Researcher: A tyrosine sits in a loop at one edge of the site on our target, an MmyB-like transcription regulator ligand binding domain-containing protein from Streptomycetaceae.

The target is MAEIDEVLLQQFLDNQAPAPAFATDLAWNVIAYNGPLLNWFPWAAYQANQMRWAFLESEAREQLVNWEQDWVRPFLGQIRYERAHHPKNEALRQLERDVLAGCPVAREMWDRGEMVEHSHGDLRRLRLPYHRGREVAVRIVALRPMRSDLLRVVVLMEQHREGDTA

The starting minibinder is MSLKRRFDKLVNFLLEEAKKGITEEGLMKASDVLSKIMEKFPPEEGIELLREAKRYFQENLENPEELAEVVDNVIEEVKRRLQ

Here is the predicted structure of the unmutated complex.
């Protein structure tokens, strides 16, 4: 079994500052995160699962700009992909059940087969809580360590418009 | 990551923000996030954790008063849920 040293993982995440960064298991349970992540997304302190937050918490709809098209569609596609490739993973099964039971938009999309897969690096927008409603554009970098197929590391690379540089 | 570990990381995050000079918006964030994470704990355990965090802030910050007040307000909120 390949294991990531938790200390090294945390060091890697911290070294991504000022970019928010976090790690999840295959079922999107949050394993670790850096300070910039809590600054942008306080939900990490009280929600253990990225997808349950995105689909089931009302605050996600306020923070994920164009929530249905830019976040729900690709996230649901990712869940479907991982379920197909790990059919015996119980955490993934439970995640699918929770999302479909708790999110009517996701359920309708699932029943109609309307999920999409977006390529990595697509530009997406977030509305930051407690930062005067500031919207930021990010490209999401998602990585899997070569020795661990069960871990994701995610970095949110802010894209600055001309004139936003300090 | 366990719920207790997430709480501990939040407390350390708040300590570091307060060392840098916490803003009014930062205090609002602290209040909201502490209130939400306390919904995940049994109330009696949550109150004790908040008291420990308050002591931690008082022992490690030059000017803990505003953050300590936030913690006290959350403690009172949790107590109201017991009634």
């Amino acid at each position: 079994m390949a294991e990531i040293d938790e200390v090294l993982l945390q060091q890697f995440l911290d070294n991504q500052a000022p970019a928010p960064a976090f790690a999840t298991d295959l079922a999107w349970n949050v394993i670790a995160y850096n300070g910039p992540l809590l600054n942008w997304f306080p939900w990490a302190a009280y929600q253990a699962n990225q997808m349950r937050w995105a689909f089931l918490e009302s605050e996600a709809r306020e923070q994920l700009v164009n929530w249905e098209q830019d976040w729900v569609r690709p996230f649901l596609g990712q869940i479907r992909y991982e379920r197909a490739h790990h059919p015996k993973n119980e955490a993934l099964r439970q995640l699918e059940r929770d999302v479909l039971a708790g999110c009517p938009v996701a359920r309708e999309m699932w029943d109609r087969g309307e999920m999409v897969e977006h390529s990595h690096g697509d530009l997406r927008r977030l509305r930051l809580p407690y930062h005067r409603g500031r919207e930021v554009a990010v490209r999401i970098v998602a990585l899997r360590p070569m020795r661990s197929d069960l871990l994701r590391v995610v970095v949110l690379m802010e894209q600055h418009r001309e004139g936003d540089t300090a | 990551m366990s719920l207790k570990r997430r709480f501990d990381k939040l407390v350390n995050f708040l300590l570091e923000e307060a060392k840098k000079g916490i803003t009014e918006e930062g205090l609002m964030k602290a209040s909201d996030v502490l209130s939400k994470i306390m919904e995940k704990f049994p109330p009696e355990e949550g109150i004790e954790l908040l008291r420990e965090a308050k002591r931690y802030f008082q022992e490690n910050l030059e000017n803990p008063e505003e953050l300590a007040e936030v913690v006290d307000n959350v403690i009172e909120e949790v107590k109201r849920r017991l009634q």

Modeller: That is the target's Y130, which meets binder helix 2, as do its P42 and Y46. Helix 1 lies along its Y33, L38, N39 and A45. All structures and binding outcomes here are computed predictions, with nothing measured.

Researcher: Changes are to the binder, contacts are with the target, and the parent is the best design so far. L10 touches A45, and K29 lies against P42 and Y130. Does L10→I + K29→F improve predicted affinity?

Modeller: No, it drops sharply. I10 keeps A45 and F29 adds L38, but the binder's K9 loses its hydrogen bond to Q10, and its E25 leaves Y130 and R132. The ring may displace the helix.

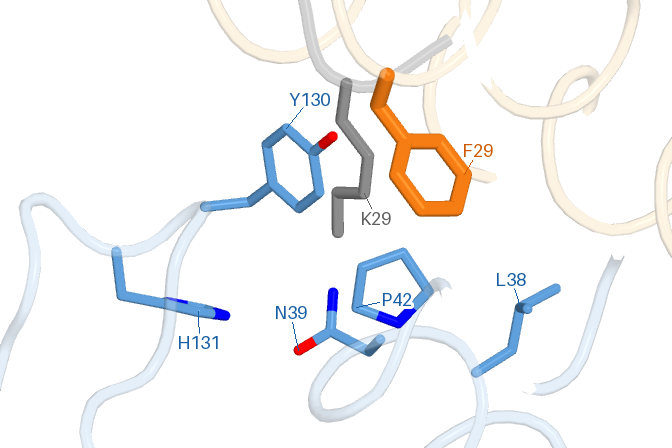
K29→F near L38, P42 and Y130, with the old side chain gray, the new one orange and target residues blue. Throughout, dashed lines are the polar contacts of just the one model drawn; a bond that most other predictions lack is treated as absent in the text.

Researcher: R5 forms a salt bridge with E6, and R6 touches A45. Claim: R5→H + R6→H makes a better binder. Agree?

Modeller: Disagree; it is predicted to bind worse. H6 hydrogen-bonds to Y33, but H5 has no lasting contact. Histidine probably lacks the reach and charge to replace arginine.

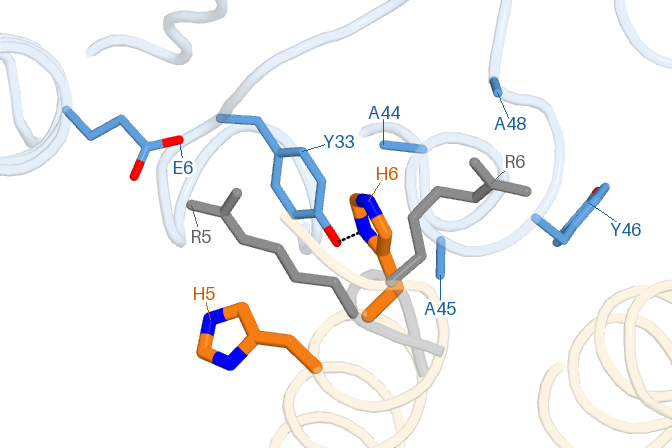
R5→H + R6→H with the target's E6, Y33 and A45.

Researcher: T23, in a loop, has no stable contact, while K29 meets P42 and Y130. Is T23→D + K29→M tolerated?

Modeller: Yes, and predicted affinity even improves greatly, making this the parent. D23 forms a salt bridge with R132, and M29 keeps both contacts. Uncharged, flexible methionine plausibly suits those rings, though either change could be responsible.

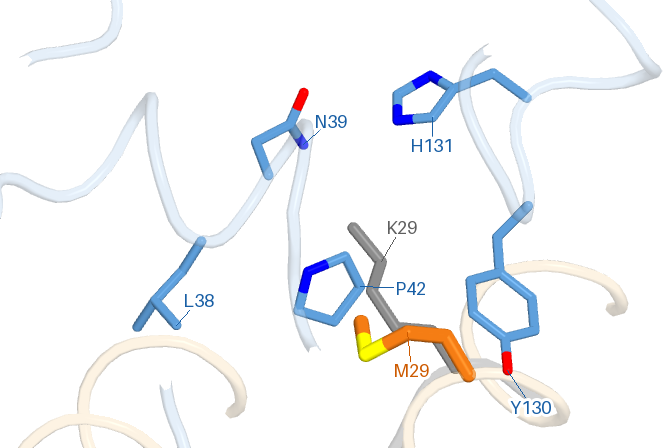
K29→M beside P42 and Y130.

Researcher: M28 touches Y130, V33 touches P42 and Y46, and V71 in helix 4 has no partner. How does M28→E + V33→T + V71→I affect the favourability of binding?

Modeller: It goes up in the prediction, so all are carried forward. T33, similar in shape to valine, keeps its contacts, and I71 has none. E28 only grazes Y130, and the binder's D32 stops resting against it. The contacts don't explain the gain.

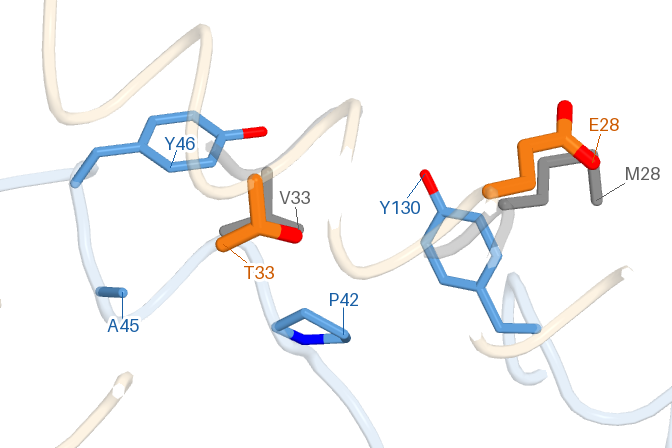
V33→T + M28→E with P42, Y46 and Y130.

Researcher: L67 and N73, in helix 4, make no lasting target contact. Quick check on L67→I + N73→D: gain, loss or wash?

Modeller: A predicted loss. Neither new residue engages the target, but the binder's R6 trades its backbone hydrogen bonds with V30, A44 and Q47 for one with A45. Although E28 and D32 settle against Y130, that rearrangement may be costly.

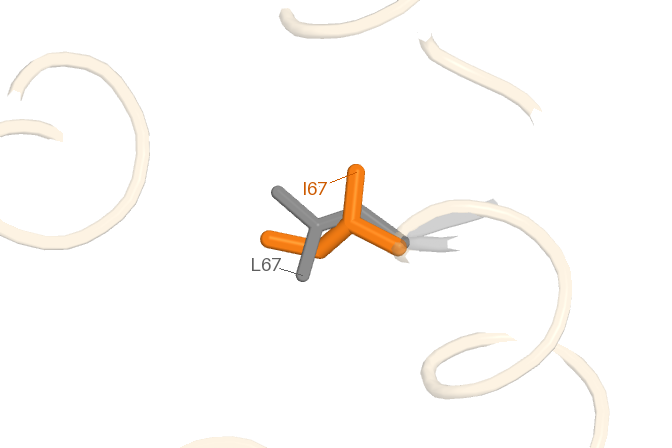
L67→I, with no target residue close enough to draw.

Researcher: R5 pairs with E6, and E17 brushes N39. Would one anticipate weaker binding from R5→K + E17→K?

Modeller: No, comparable binding is expected, and the parent stays. K5 preserves the charge and the salt bridge. K17 hydrogen-bonds to N39, without net benefit.

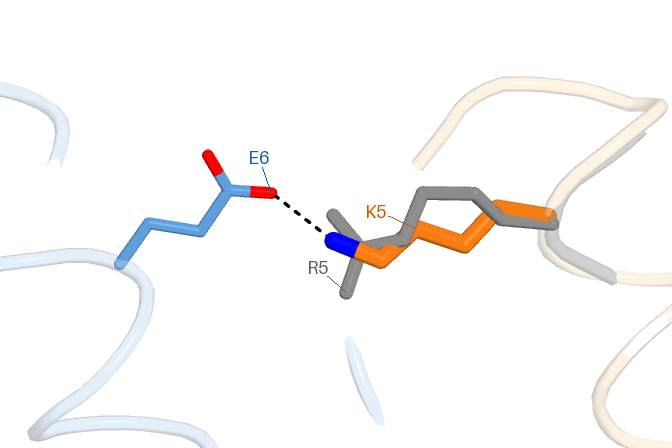
R5→K beside the target's E6.

Researcher: Neither G26, in helix 2, nor L67 holds on to the target. Does G26→I + L67→I improve affinity?

Modeller: No, predicted affinity drops. Neither isoleucine finds a partner, so contacts offer no explanation. Both mutants containing L67→I fare worse, perhaps because its branching disturbs the binder's own packing.

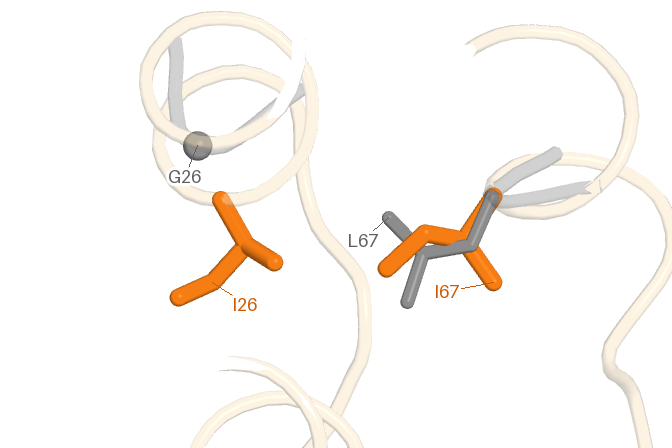
G26→I + L67→I, with no target residue within drawing range.

Researcher: E17 grazes N39, while R55 in helix 3 and A68 in helix 4 lack partners. Claim: E17→K + R55→E + A68→V binds better. Agree?

Modeller: Disagree; it is predicted to be about equal, so we keep the parent. K17 again bonds to N39, E55 and V68 stay uninvolved, and the binder's E28 and D32 lean on Y130. Extra contacts need not add up to a gain.

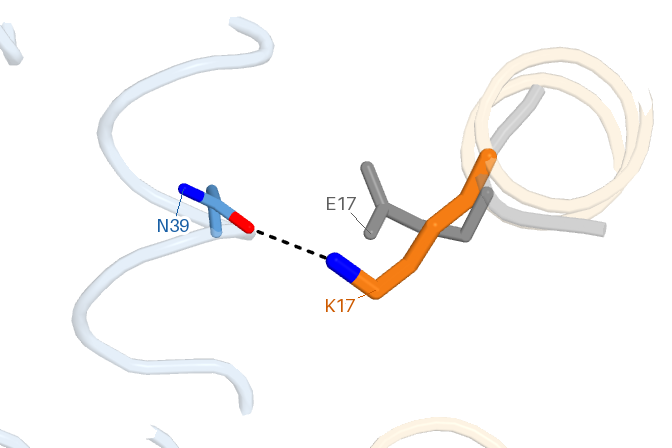
E17→K next to N39.

Researcher: R6 touches A45 and hydrogen-bonds to the backbone of V30, A44 and Q47; E17 skims N39. Is R6→F + E17→A tolerated?

Modeller: No, predicted affinity falls steeply, and no reliable binding arrangement emerges. Phenylalanine cannot donate hydrogen bonds to backbone carbonyls as arginine does, which makes it the likelier cause.

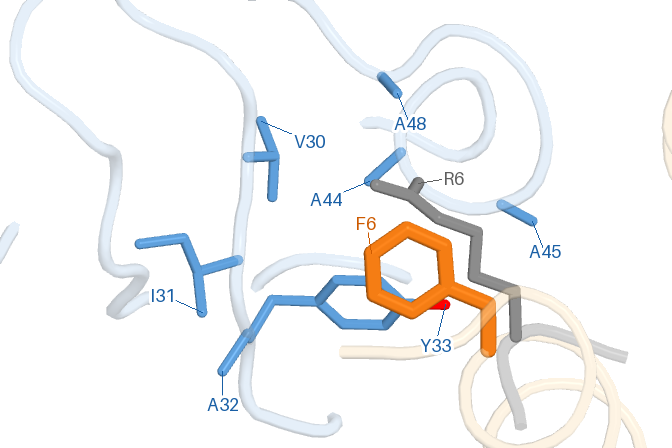
R6→F among V30, Y33, A44 and A45.

Researcher: F13 rests against L38 and N39, and D23 pairs with R132. E25 touches Y130, H131 and R132, bonding to the last one's backbone. What does F13→M + D23→F + E25→K do to the favourability of binding?

Modeller: It goes far down in the prediction. M13 shifts to Y33 and N34, F23 has no partner, and K25 only brushes H131. Removing acids and adding a positive charge near R132 probably unseats this end.

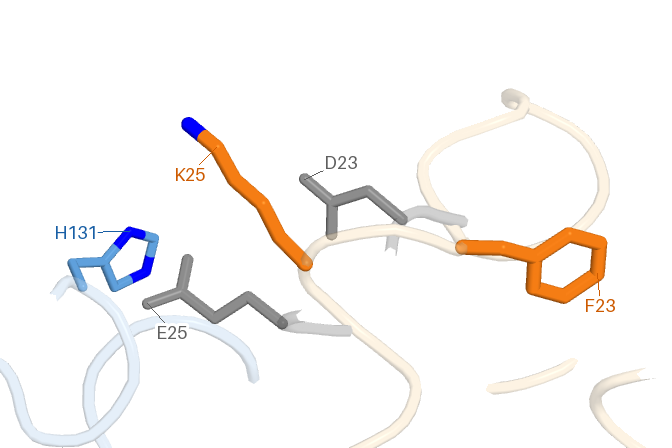
E25→K + D23→F with H131, the old binder overlaid on the new pose.

Researcher: Again F13 meets L38 and N39, and E17 grazes N39. F13→L + E17→K: gain, loss or wash?

Modeller: A predicted gain, and the new parent. L13 keeps both contacts and K17 bonds to N39. The binder's E28 and D32 now lie against Y130, and its K40 against Y46. Mutants with K17 were level before, so the smaller leucine may be what helps, though it is never changed alone.

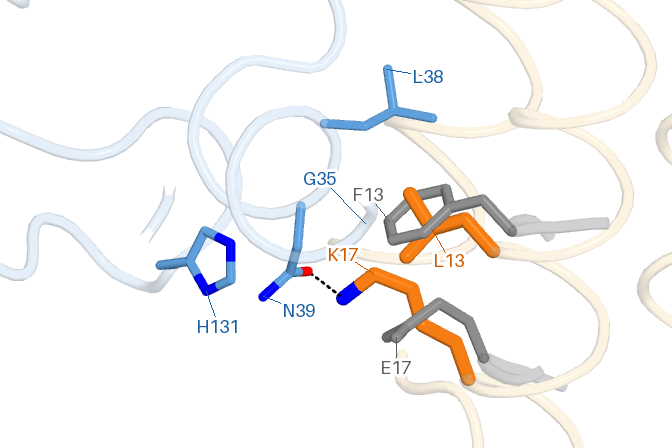
F13→L + E17→K beside L38 and N39.

Researcher: M29 touches P42 and Y130; T33 touches P42 and Y46. Would one expect M29→I + T33→E to bind less well?

Modeller: Yes, much weaker binding is expected, with no dependable placement. Glutamate may put charge into a largely nonpolar contact, and branched isoleucine may fit less readily than methionine.

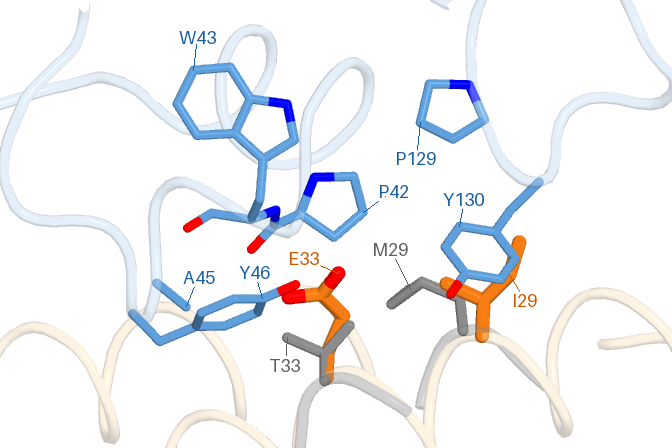
T33→E + M29→I overlaid on the parent's pose, with P42, Y46 and Y130.

Researcher: R5 now just brushes Q10, L10 skims L38, and T33 meets P42 and Y46. Does R5→N + L10→W + T33→F improve affinity?

Modeller: No, predicted affinity drops heavily, and the binder's position becomes uncertain. The large rings could crowd the interface, but the changes cannot be separated.

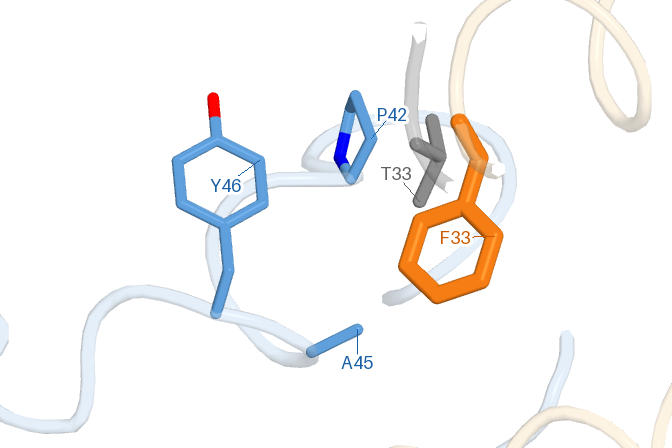
T33→F with P42, A45 and Y46.

Researcher: I37 contacts A45, and K40 contacts Y46. Claim: I37→L + K40→A is the better binder. Agree?

Modeller: Disagree; the prediction is about equal, and the parent stands. L37 still covers A45. A40 leaves Y46 and the binder's R6 loses its bond to Q47, so those contacts seem dispensable.

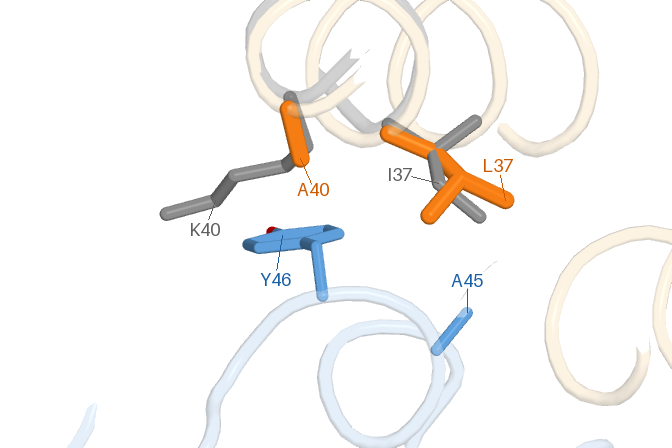
I37→L + K40→A near A45 and Y46.

Researcher: E28 lies against Y130, and I37 against A45. Is E28→L + I37→A tolerated?

Modeller: No, predicted affinity is lost. L28 keeps Y130, but A37 leaves A45 and scarcely reaches Y46. The binder's M1 also loses its backbone bond to I31, and R6 its contact with Y33. Alanine is probably too small here.

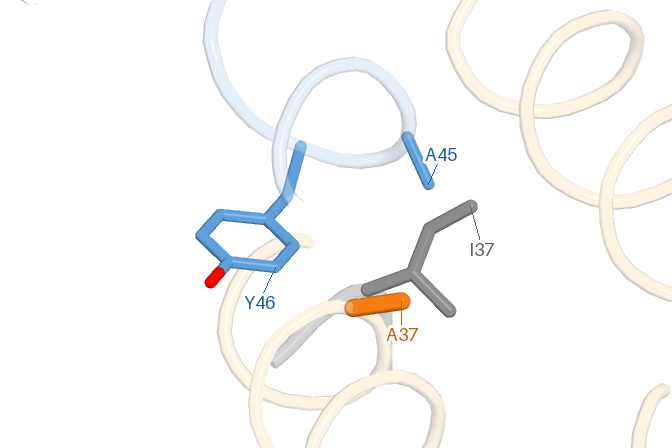
I37→A near A45 and Y46.

Researcher: M1 lies along the strand at I31, A32 and Y33, bonding backbone to backbone with I31. E28 touches Y130, and M29 touches P42 and Y130. How does M1→L + E28→W + M29→F affect the favourability of binding?

Modeller: It is predicted to go down a long way. L1 retains only Y33. W28 and F29 keep the old contacts, with F29 adding N39, but the binder's T33 leaves Y46. A loosened terminus and crowding by the rings are both plausible causes.

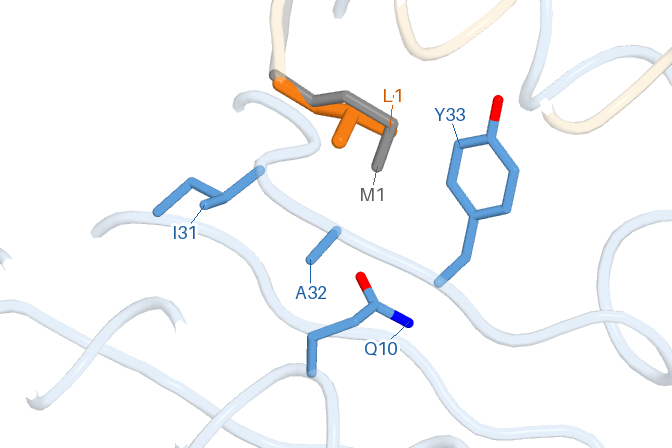
M1→L beside I31, A32 and Y33.

Researcher: M1 has those strand contacts, while E25 touches Y130 and R132 and bonds to the R132 backbone. M1→T + E25→L: gain, loss or wash?

Modeller: A large predicted loss. T1 lets go of the target, and L25 keeps its neighbours but cannot make the hydrogen bond. The binder's K9 gains a bond to Q10, apparently too little to offset weakening both ends.

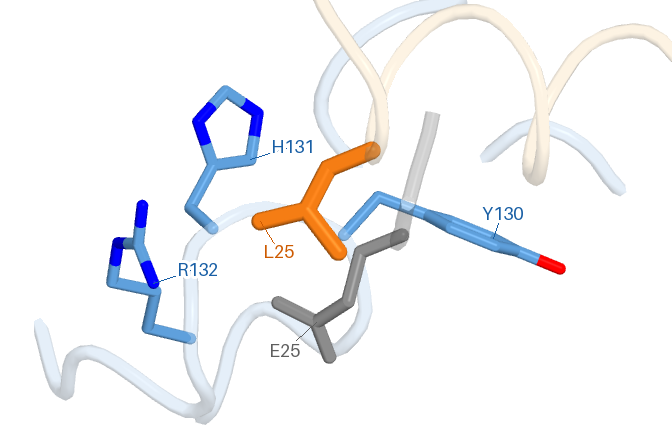
E25→L with Y130, H131 and R132.

Researcher: R6 bonds to the backbone of V30, A44 and Q47 and touches Y33 and A45. E25 holds Y130 and R132, and M29 meets P42 and Y130. Would one anticipate weaker binding from R6→I + E25→A + M29→L?

Modeller: Yes, far weaker binding is anticipated, without a trustworthy docked structure. Neither I6 nor A25 has a side chain that can hydrogen-bond, which probably matters, although L29 may contribute.

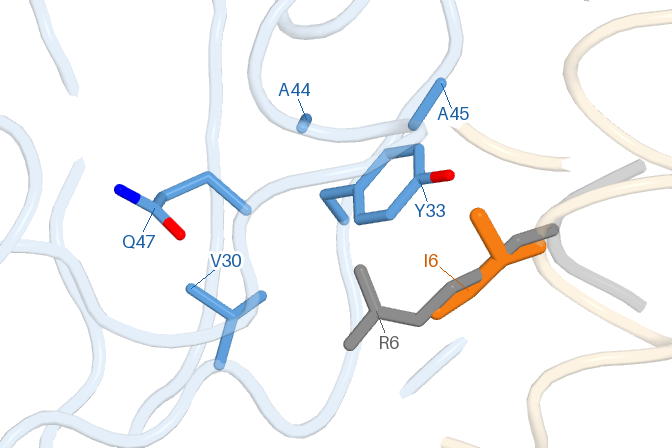
R6→I among V30, A44, A45 and Q47.

Researcher: Which design is best overall?

Modeller: The one carrying F13→L + E17→K + T23→D + M28→E + K29→M + V33→T + V71→I. It is predicted to bind far better than the start, with a confidently modelled interface.

Its sequence is MSLKRRFDKLVNLLLEKAKKGIDEEGLEMASDTLSKIMEKFPPEEGIELLREAKRYFQENLENPEELAEVIDNVIEEVKRRLQ

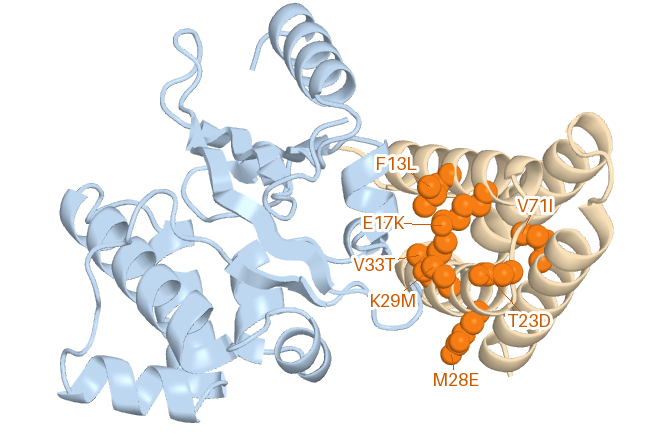
The whole final complex, with the target pale blue, the binder pale orange and changed side chains as orange spheres.

Researcher: What does this target want from a binder?

Modeller: The predictions favor methionine at binder position 1 along the target's strand, arginine at 6 to bond with its backbone, and glutamate at 25 by R132, with aspartate nearby at 23. They favor leucine at 13 against L38 and N39, flexible methionine at 29 against P42 and Y130, a small uncharged residue at 33 by P42 and Y46, and isoleucine or leucine at 37 over A45. Lysine at 17 fits beside N39, while position 40 seems forgiving.

They disfavor large rings at 29 or 33, charge at 33, shrinking 37, replacing M1, R6 or E25, and isoleucine at 67. Since every mutant combines changes, each preference remains an inference.